# Redesigning a Minibinder for a PAS Domain, One Substitution at a Time

The target is a PAS domain-containing protein from Alphaproteobacteria.

Target sequence: MSLRVYSGQAELTRVQFMGTNGFVVGTDTPLIRLYNAWENRRIRGLLPEREVLLTDTVLGQVIGFMHLVDVRADDPDRFVFESYGFRAKVAKAANFTGRRLAEIPSPGYRSFVRDSYAMVKASGTAVLSHIATTHLDYTGTYHRLVYPLTDNGRDVTHLAVAVCHPN

Starting binder sequence: LYKEETEEEKEESKKLIKEITRLALKELARRGIKVNDEDIYGLADQVFYLKKNSGKGEIDVDEVAEFVVEVTPAVLNNKLF

Co-folded model of the target and the binder:
Amino acid sequence: MSLRVYSGQAELTRVQFMGTNGFVVGTDTPLIRLYNAWENRRIRGLLPEREVLLTDTVLGQVIGFMHLVDVRADDPDRFVFESYGFRAKVAKAANFTGRRLAEIPSPGYRSFVRDSYAMVKASGTAVLSHIATTHLDYTGTYHRLVYPLTDNGRDVTHLAVAVCHPN
Amino acid sequence: LYKEETEEEKEESKKLIKEITRLALKELARRGIKVNDEDIYGLADQVFYLKKNSGKGEIDVDEVAEFVVEVTPAVLNNKLF
């Protein structure tokens, strides 16, 4: 198992390990497929290139349900939503394209997002999470896959953030 | 590092996204694919910024509109992913 586990809280948010401990989520099968597609595109342990998202038919099916985040900044508060998925919203939030993580309005949710994105950047490994939260006008659960990408062949420079929730 | 758009650049980006949307809607209509205009604008916006921020040169609005058209059936069929 290569998924990282962490627990945290963003207002009423719980994060659960999604791996070998028997956690099963009926709506996370598409995210597991996406994780496997990401792993299969690693060449000799290298990260997939950012461009793969635009030229891969499988990944093209998740566009709109996925954010792309520029994580080249050293400070996670300065990570930027390079492209914000218009259907990946947890709540009726505005389009965050071009905006920093620091601009997320809910403090607990902001901290959770910041910490989880920073962890994926630092580790270079994907994180699949079951999240229960209250955020603005949303109370509910969803699943989120965060996986690292490169645009220079060496560093984690971007993250893809895919969301699956009952709608 | 991520390069923030100036206000002038944001306005130019909006014009390009609107043109991409117009081109995509025209071709989707020609193919008989019924869509919500706001969904196509949202998709065009996301694809535009993915390509703009790749650093691979200027945006070809016809190429981006073509990509938007090609992925639209899959996006329309995804209710939960």

No laboratory measurements stand behind these notes: the structures and the effects on binding alike are computational predictions.

## N53K

The first mutant changed Asn53, in the binder's second helix, to lysine. It ranked worse than the starting design, which therefore remained the best design so far. Asn53 had rested against the target's Glu82, a strand residue. Lys53 kept that contact and also reached Arg50, on a target helix. A lysine might be expected to welcome Glu82, but it also brought a positive charge up to the positive Arg50, and that repulsion may have outweighed the attraction.

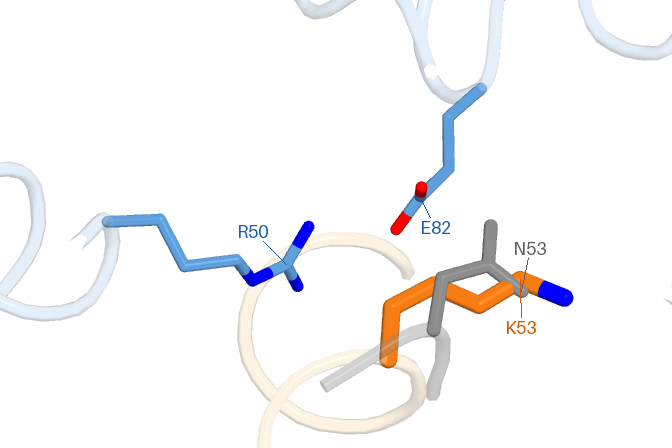
Close-up of N53K, with the old side chain in gray, the new one in orange and the target's Arg50 and Glu82 in blue. Dashes in these pictures mark polar contacts in a single prediction; the discussion ignores those that don't recur across predictions.

## L50Y and L80I

This mutant carried two substitutions: L50Y in the second helix and L80I in the loop near the binder's C-terminus. Together they were predicted to weaken binding, so neither was kept. Leu50 had sat among the target's Leu54, Ile63 and Leu68, with its backbone hydrogen-bonded to Arg50. Tyr50 preserved the backbone bond, added a side-chain hydrogen bond to the backbone of Arg50, and exchanged Ile63 for Leu53. Leu80 had made no lasting contact, whereas Ile80 met Pro30 and Cys164. On contacts alone this looks like a fair trade, so they do not explain the result. Tyrosine's extra bulk is one possible cause, but the pair was not separated.

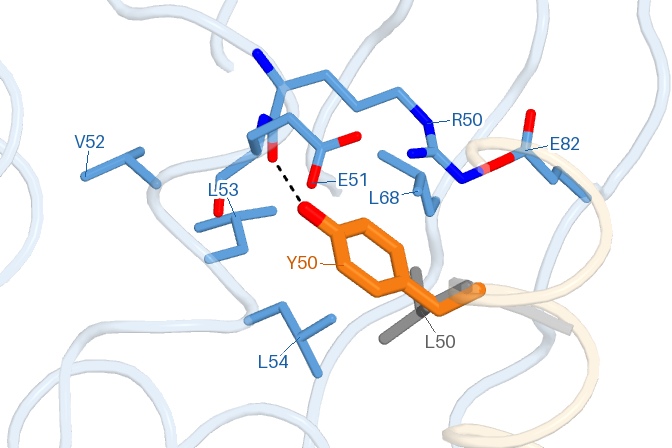
Close-up of L50Y, with the target's Arg50, Glu51, Val52, Leu53, Leu54, Leu68 and Glu82.

## Q46E

Here Gln46, in the middle of the second helix, became glutamate. The modelled interaction got weaker, and the starting design stayed in place. Gln46 had touched Ile63 while its side chain hydrogen-bonded to Ser83 and to the backbone of Gly64 and Met66. Glu46 held on to Ile63 and the bond to Gly64 but lost the other two. Elsewhere, the binder's Glu4 lost its salt bridge with the target's Arg100. The two side chains are nearly the same size, which suggests that a negative charge suited this spot less well than a neutral amide.

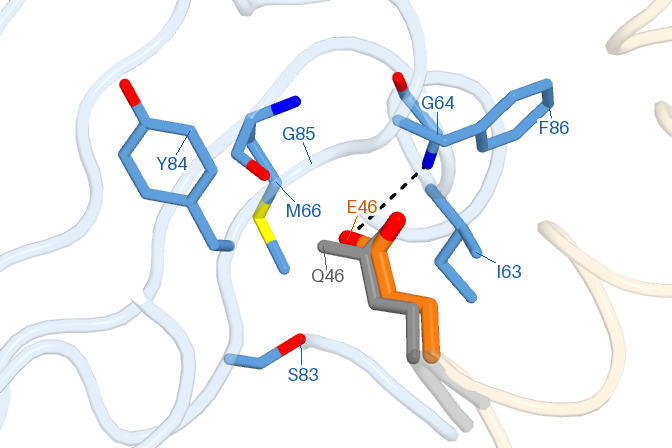
Close-up of Q46E, with the target's Ile63, Gly64, Met66, Ser83, Tyr84, Gly85 and Phe86.

## Q46V

The same glutamine was next replaced by valine. This mutant ranked far worse, and the best design so far did not change. The model could not place the variant dependably against the target, so there are no new contacts to compare. What can be said is that valine has a nonpolar side chain, unable to form the hydrogen bonds that Gln46 had made with Ser83, Gly64 and Met66. Losing that polar character probably contributed to the large drop.

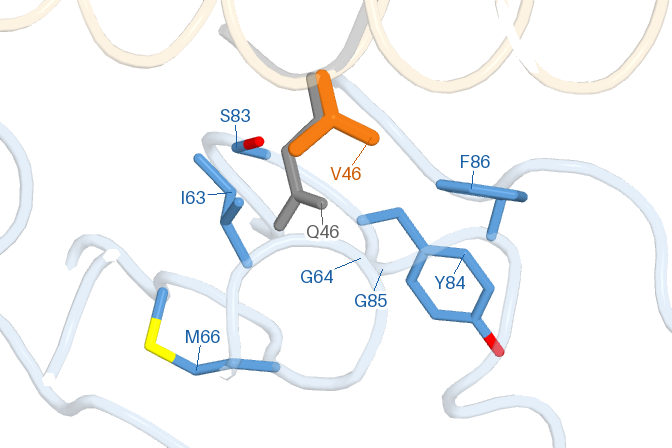
Close-up of Q46V, laid onto the earlier design's pose, with the target's Ile63, Gly64, Met66, Ser83, Tyr84, Gly85 and Phe86.

## Q46N and L80N

Two substitutions came together again: Q46N in the second helix and L80N in the C-terminal loop. This mutant was predicted to bind far more tightly, and both changes were carried forward in a new best design so far. Asn46 gave up Gln46's contacts with Ile63, Gly64 and Met66. In their place, its side chain hydrogen-bonded to the backbone of Tyr84 and Phe86, its backbone bonded to Ser83, and it lay against Gly85. Asn80 now touched Pro30, where Leu80 had found no steady partner.

Nearby, Tyr49 gained contact with Ser83 and Asn53 gained a hydrogen bond to Glu82, while Asn78 lost its bond to the backbone of Gln61. The shorter amide at position 46 may have suited the exposed backbone here, but the share owed to each substitution is unknown.

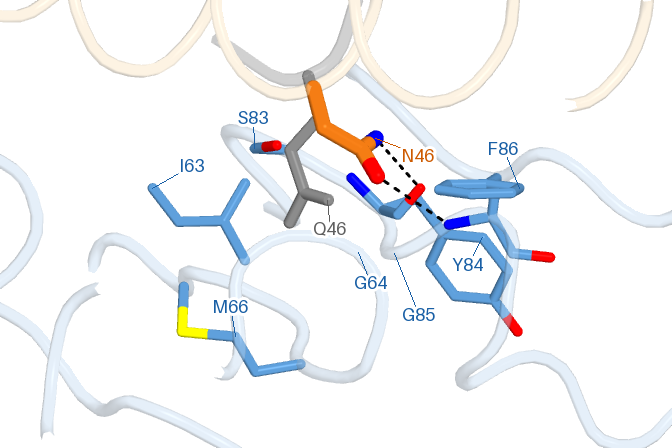
Close-up of Q46N, with the target's Ile63, Gly64, Met66, Ser83, Tyr84, Gly85 and Phe86.

## D39E and F67M

This mutant paired D39E, in the second helix, with F67M, in the third. Predicted affinity was lower, and neither substitution was kept. Glu39 reproduced what Asp39 had done, touching Phe86 and forming a salt bridge with Arg87, both on a target loop. Met67 kept Phe67's contact with Leu54 but lost the one with Ile63. Asn53 also lost its hydrogen bond to Glu82. Giving up an aromatic ring beside these nonpolar residues may have cost something, though the two substitutions were never tested apart.

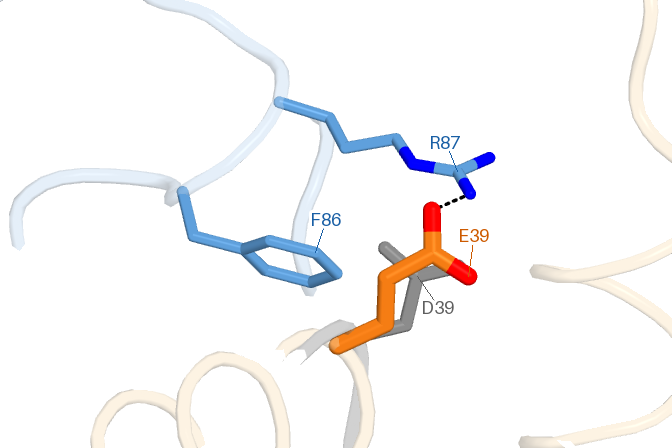
Close-up of D39E, with the target's Phe86 and Arg87.

## N53G

Position 53 came up again, this time with glycine in place of asparagine. The mutant ranked better than the best design so far and replaced it. Asn53 had touched Glu82 and hydrogen-bonded to it. Gly53, with no side chain to offer, lost both interactions, but its backbone now hydrogen-bonded to Arg50. Glycine usually loosens a helix, so this gain is not something general rules would promise. One reading is that this spot, lying between Arg50 and Glu82, favored a small, uncharged residue.

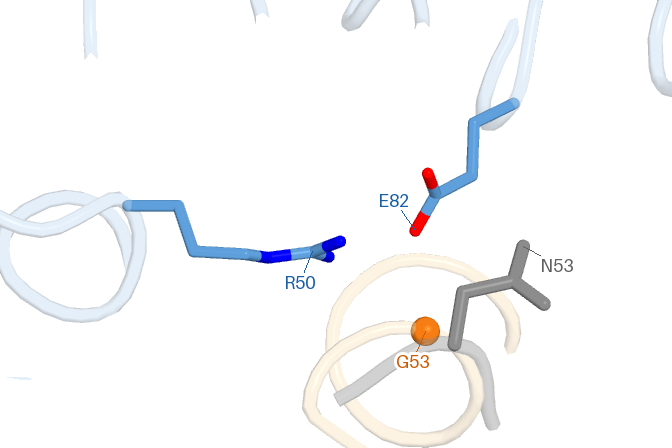
Close-up of N53G, with the target's Arg50 and Glu82.

## V75I

Val75, in the third helix, was lengthened to isoleucine. The mutant ranked about level with the best design so far, which was retained. Val75 had touched Gln61 and Phe65. Ile75 kept Phe65, dropped Gln61, reached Phe86 and formed a backbone hydrogen bond to Arg87. Meanwhile, Asn80 lost its contact with Pro30. The gains and losses may simply have cancelled out.

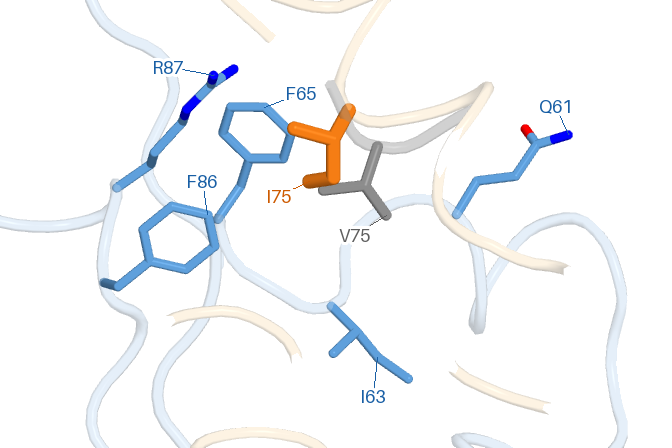
Close-up of V75I, with the target's Gln61, Ile63, Phe65, Phe86 and Arg87.

## G42V and D45L

Both substitutions in this mutant lay in the second helix: G42V and D45L. It was predicted to bind much more weakly, and the best design so far stood. Gly42 had only grazed Phe86, and Asp45 had made light contact with Asn95 and Thr97 on a target loop. With both changed, the model gave no trustworthy placement, so the new contacts cannot be read. Each substitution put a larger, nonpolar side chain close to the target, and crowding is a plausible cause. This mutant cannot show which of the two did the harm.

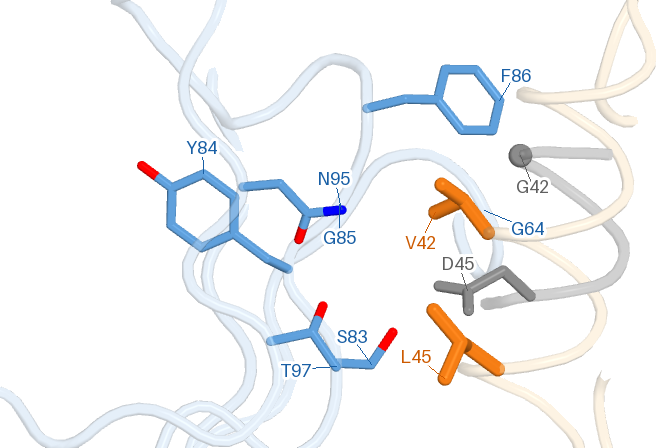
Close-up of G42V and D45L, with the target's Gly64, Ser83, Tyr84, Gly85, Phe86, Asn95 and Thr97.

## D45A

Asp45 was then changed alone, to alanine. Again the mutant ranked far worse, and nothing was carried forward. The light contact with Asn95 and Thr97 gave way to an equally light one with Ser83. At the binder's N-terminus, Leu1 lost Arg72, and Tyr2 lost Asp70 and Val80 but gained Arg72. Glu4 formed a salt bridge with the target's Arg78, and Asn46 added a side-chain hydrogen bond to the backbone of Gly64.

So large a drop is more than Asp45's slight contacts would suggest. Losing its polar, negatively charged group is the likeliest chemical reason, but the contacts do not prove it.

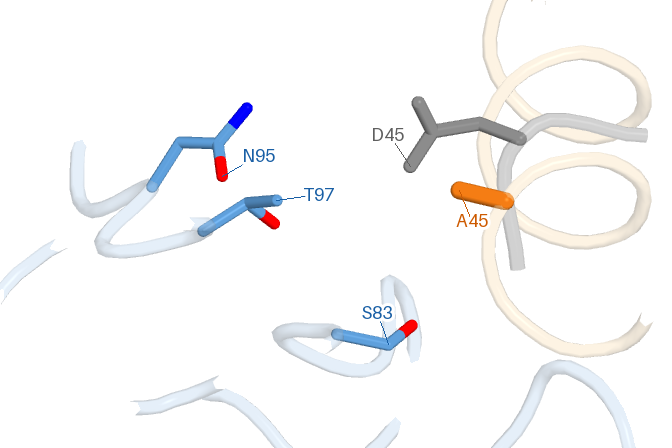
Close-up of D45A, with the target's Ser83, Asn95 and Thr97.

## S54E

Ser54, near the end of the second helix, became glutamate. Predicted affinity was essentially unchanged, and the best design so far kept its serine. Ser54 had lightly touched Arg50 and Glu51, while Glu54 settled more firmly against Glu51. Two negative side chains side by side tend to repel, which may be why the fuller contact brought no benefit.

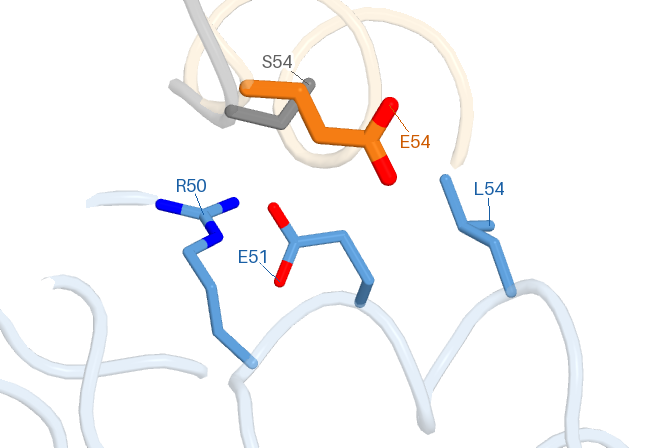
Close-up of S54E, with the target's Arg50, Glu51 and Leu54.

## L1E and N46H

This mutant combined L1E, at the N-terminal end of the binder, with N46H in the second helix. The modelled interaction became much weaker, and both substitutions were dropped. Leu1 had touched Arg72, whereas Glu1 formed a salt bridge with Arg78. His46 kept the backbone hydrogen bond to Ser83, added a side-chain bond to the same residue, and touched Ile63, Met66 and Ser83. It lost Asn46's side-chain bonds to the backbone of Tyr84 and Phe86, along with the contact with Gly85.

Elsewhere, Phe81 gained Val163 and Tyr49 lost Ser83. Histidine's larger ring may have fitted less well than the compact amide, but the pair leaves the cause open.

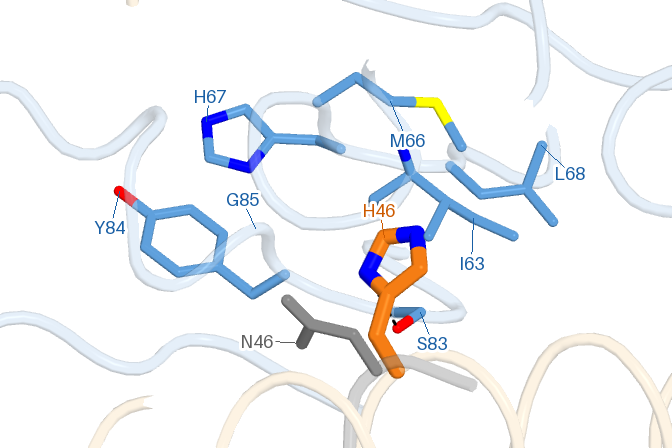
Close-up of N46H, with the target's Ile63, Met66, His67, Leu68, Ser83, Tyr84 and Gly85.

## D45G

Asp45 was next replaced by glycine. The mutant ranked worse, so the aspartate stayed. Gly45 had no lasting contact with the target, where Asp45 had at least brushed Asn95 and Thr97. Further along the helix, Leu50 lost Ser83 and Gly53 lost its backbone hydrogen bond to Arg50. As with alanine, the aspartate's charged group was gone, which again may explain the loss.

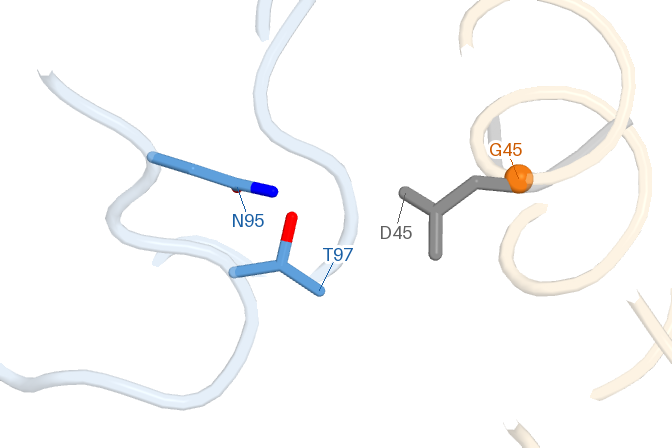
Close-up of D45G, with the target's Asn95 and Thr97.

## Y2E

In the N-terminal loop, Tyr2 became glutamate. This was predicted to weaken binding, and the best design so far was unchanged. Tyr2 had lain against three strand residues of the target: Asp70, Val80 and Glu82. Glu2 made only passing contact with Asp70 and Arg72, while Val75 picked up Phe86 elsewhere. Placing an acid near the acidic Asp70 and Glu82 probably invited repulsion, despite the nearby arginine.

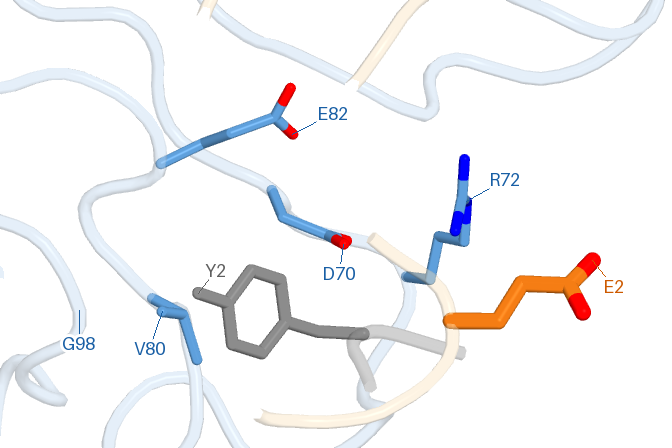
Close-up of Y2E, with the target's Asp70, Arg72, Val80, Glu82 and Gly98.

## L1W and D39W

Two tryptophans entered together, at position 1 in the N-terminal loop and position 39 in the second helix. The mutant ranked worse than the best design so far, and neither was kept. Trp1 touched Asp70 and Arg72 only lightly, where Leu1 had held a steadier contact with Arg72. Trp39 stayed against Phe86 but, being uncharged, could not maintain Asp39's salt bridge with Arg87. That lost charge pairing may have mattered, though the two substitutions cannot be told apart.

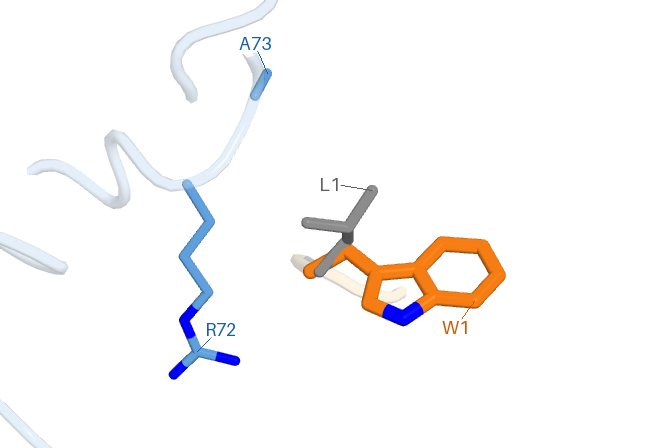
Close-up of L1W, with the target's Arg72 and Ala73.

## V75T

Val75 was revisited, now as threonine. The mutant ranked about the same, and valine was retained. Thr75 only skimmed Gly60, Gln61 and Phe65, where Val75 had made fuller contact with the last two. Threonine is close to valine in size but more polar, so this position seems to have tolerated a modest change in polarity.

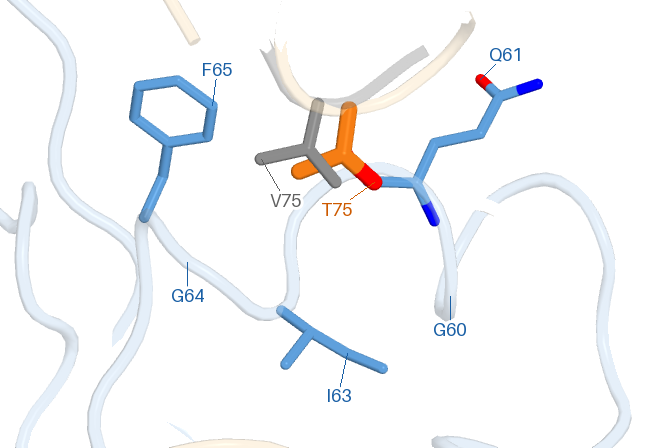
Close-up of V75T, with the target's Gly60, Gln61, Ile63, Gly64 and Phe65.

## L50Q

Leu50 was replaced by glutamine, this time with no other change. Predicted binding was about the same, and the best design so far kept its leucine. Leu50 had touched Leu54, Ile63, Leu68 and Ser83. Gln50 retained only Leu54, plus the backbone hydrogen bond to Arg50. Val47 gained Ile63, while Lys51 lost Leu54. Losing so much nonpolar contact would normally be expected to cost affinity, and the contacts do not explain why the prediction barely moved.

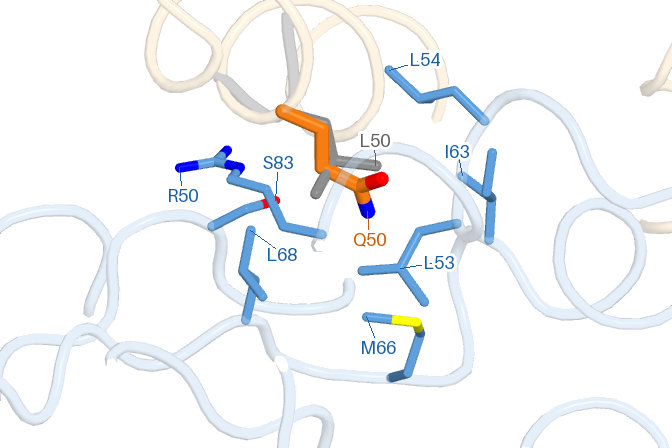
Close-up of L50Q, with the target's Arg50, Leu53, Leu54, Ile63, Met66, Leu68 and Ser83.

## The best design overall

The best design overall was the N53G mutant, which also carried Q46N and L80N. It ranked far better than the starting design.

Final binder sequence: LYKEETEEEKEESKKLIKEITRLALKELARRGIKVNDEDIYGLADNVFYLKKGSGKGEIDVDEVAEFVVEVTPAVLNNKNF

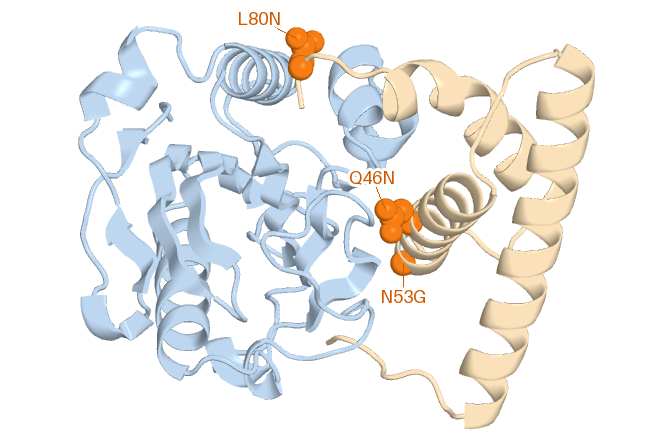
The whole final complex, with the target in pale blue, the binder in pale orange, and the side chains that differ from the start as orange spheres.

## What this target wants from a binder

The predictions favor a second helix that is polar where it meets the target's Ser83 to Phe86 stretch. At position 46 they favor a small neutral amide: asparagine came with the largest gain, although L80N arrived with it. Glutamate and valine, each tested alone against glutamine, did worse. Histidine also did badly, but alongside L1E.

Position 45 favors aspartate. Alanine and glycine each weakened predicted binding on their own, even though the aspartate makes only light contact, so a sparse contact list is no proof that a residue is dispensable. Position 53 favors glycine over asparagine, and lysine beside Arg50 is best avoided. At position 2 the predictions favor tyrosine over glutamate, which would sit close to Asp70 and Glu82.

Other positions allow less certain advice. Asp39 pairs with Arg87, and Phe67 covers Leu54 and Ile63. Keeping both is reasonable, but their replacements were tested only in pairs. The same caution applies to Leu1 and Gly42. Leu43 and Phe81 also supply nonpolar contact, the first to Ile63 and Phe86, the second to a patch that includes Leu31, Leu34 and Val62, but neither was varied.

Positions 50, 54 and 75 look more forgiving: glutamine, glutamate, and either isoleucine or threonine, respectively, left the prediction about where it was. In short, the predictions favor compact polar groups facing the Ser83 to Phe86 stretch, nonpolar side chains against the Leu54 and Ile63 surface, and no added charge next to a target residue of the same sign.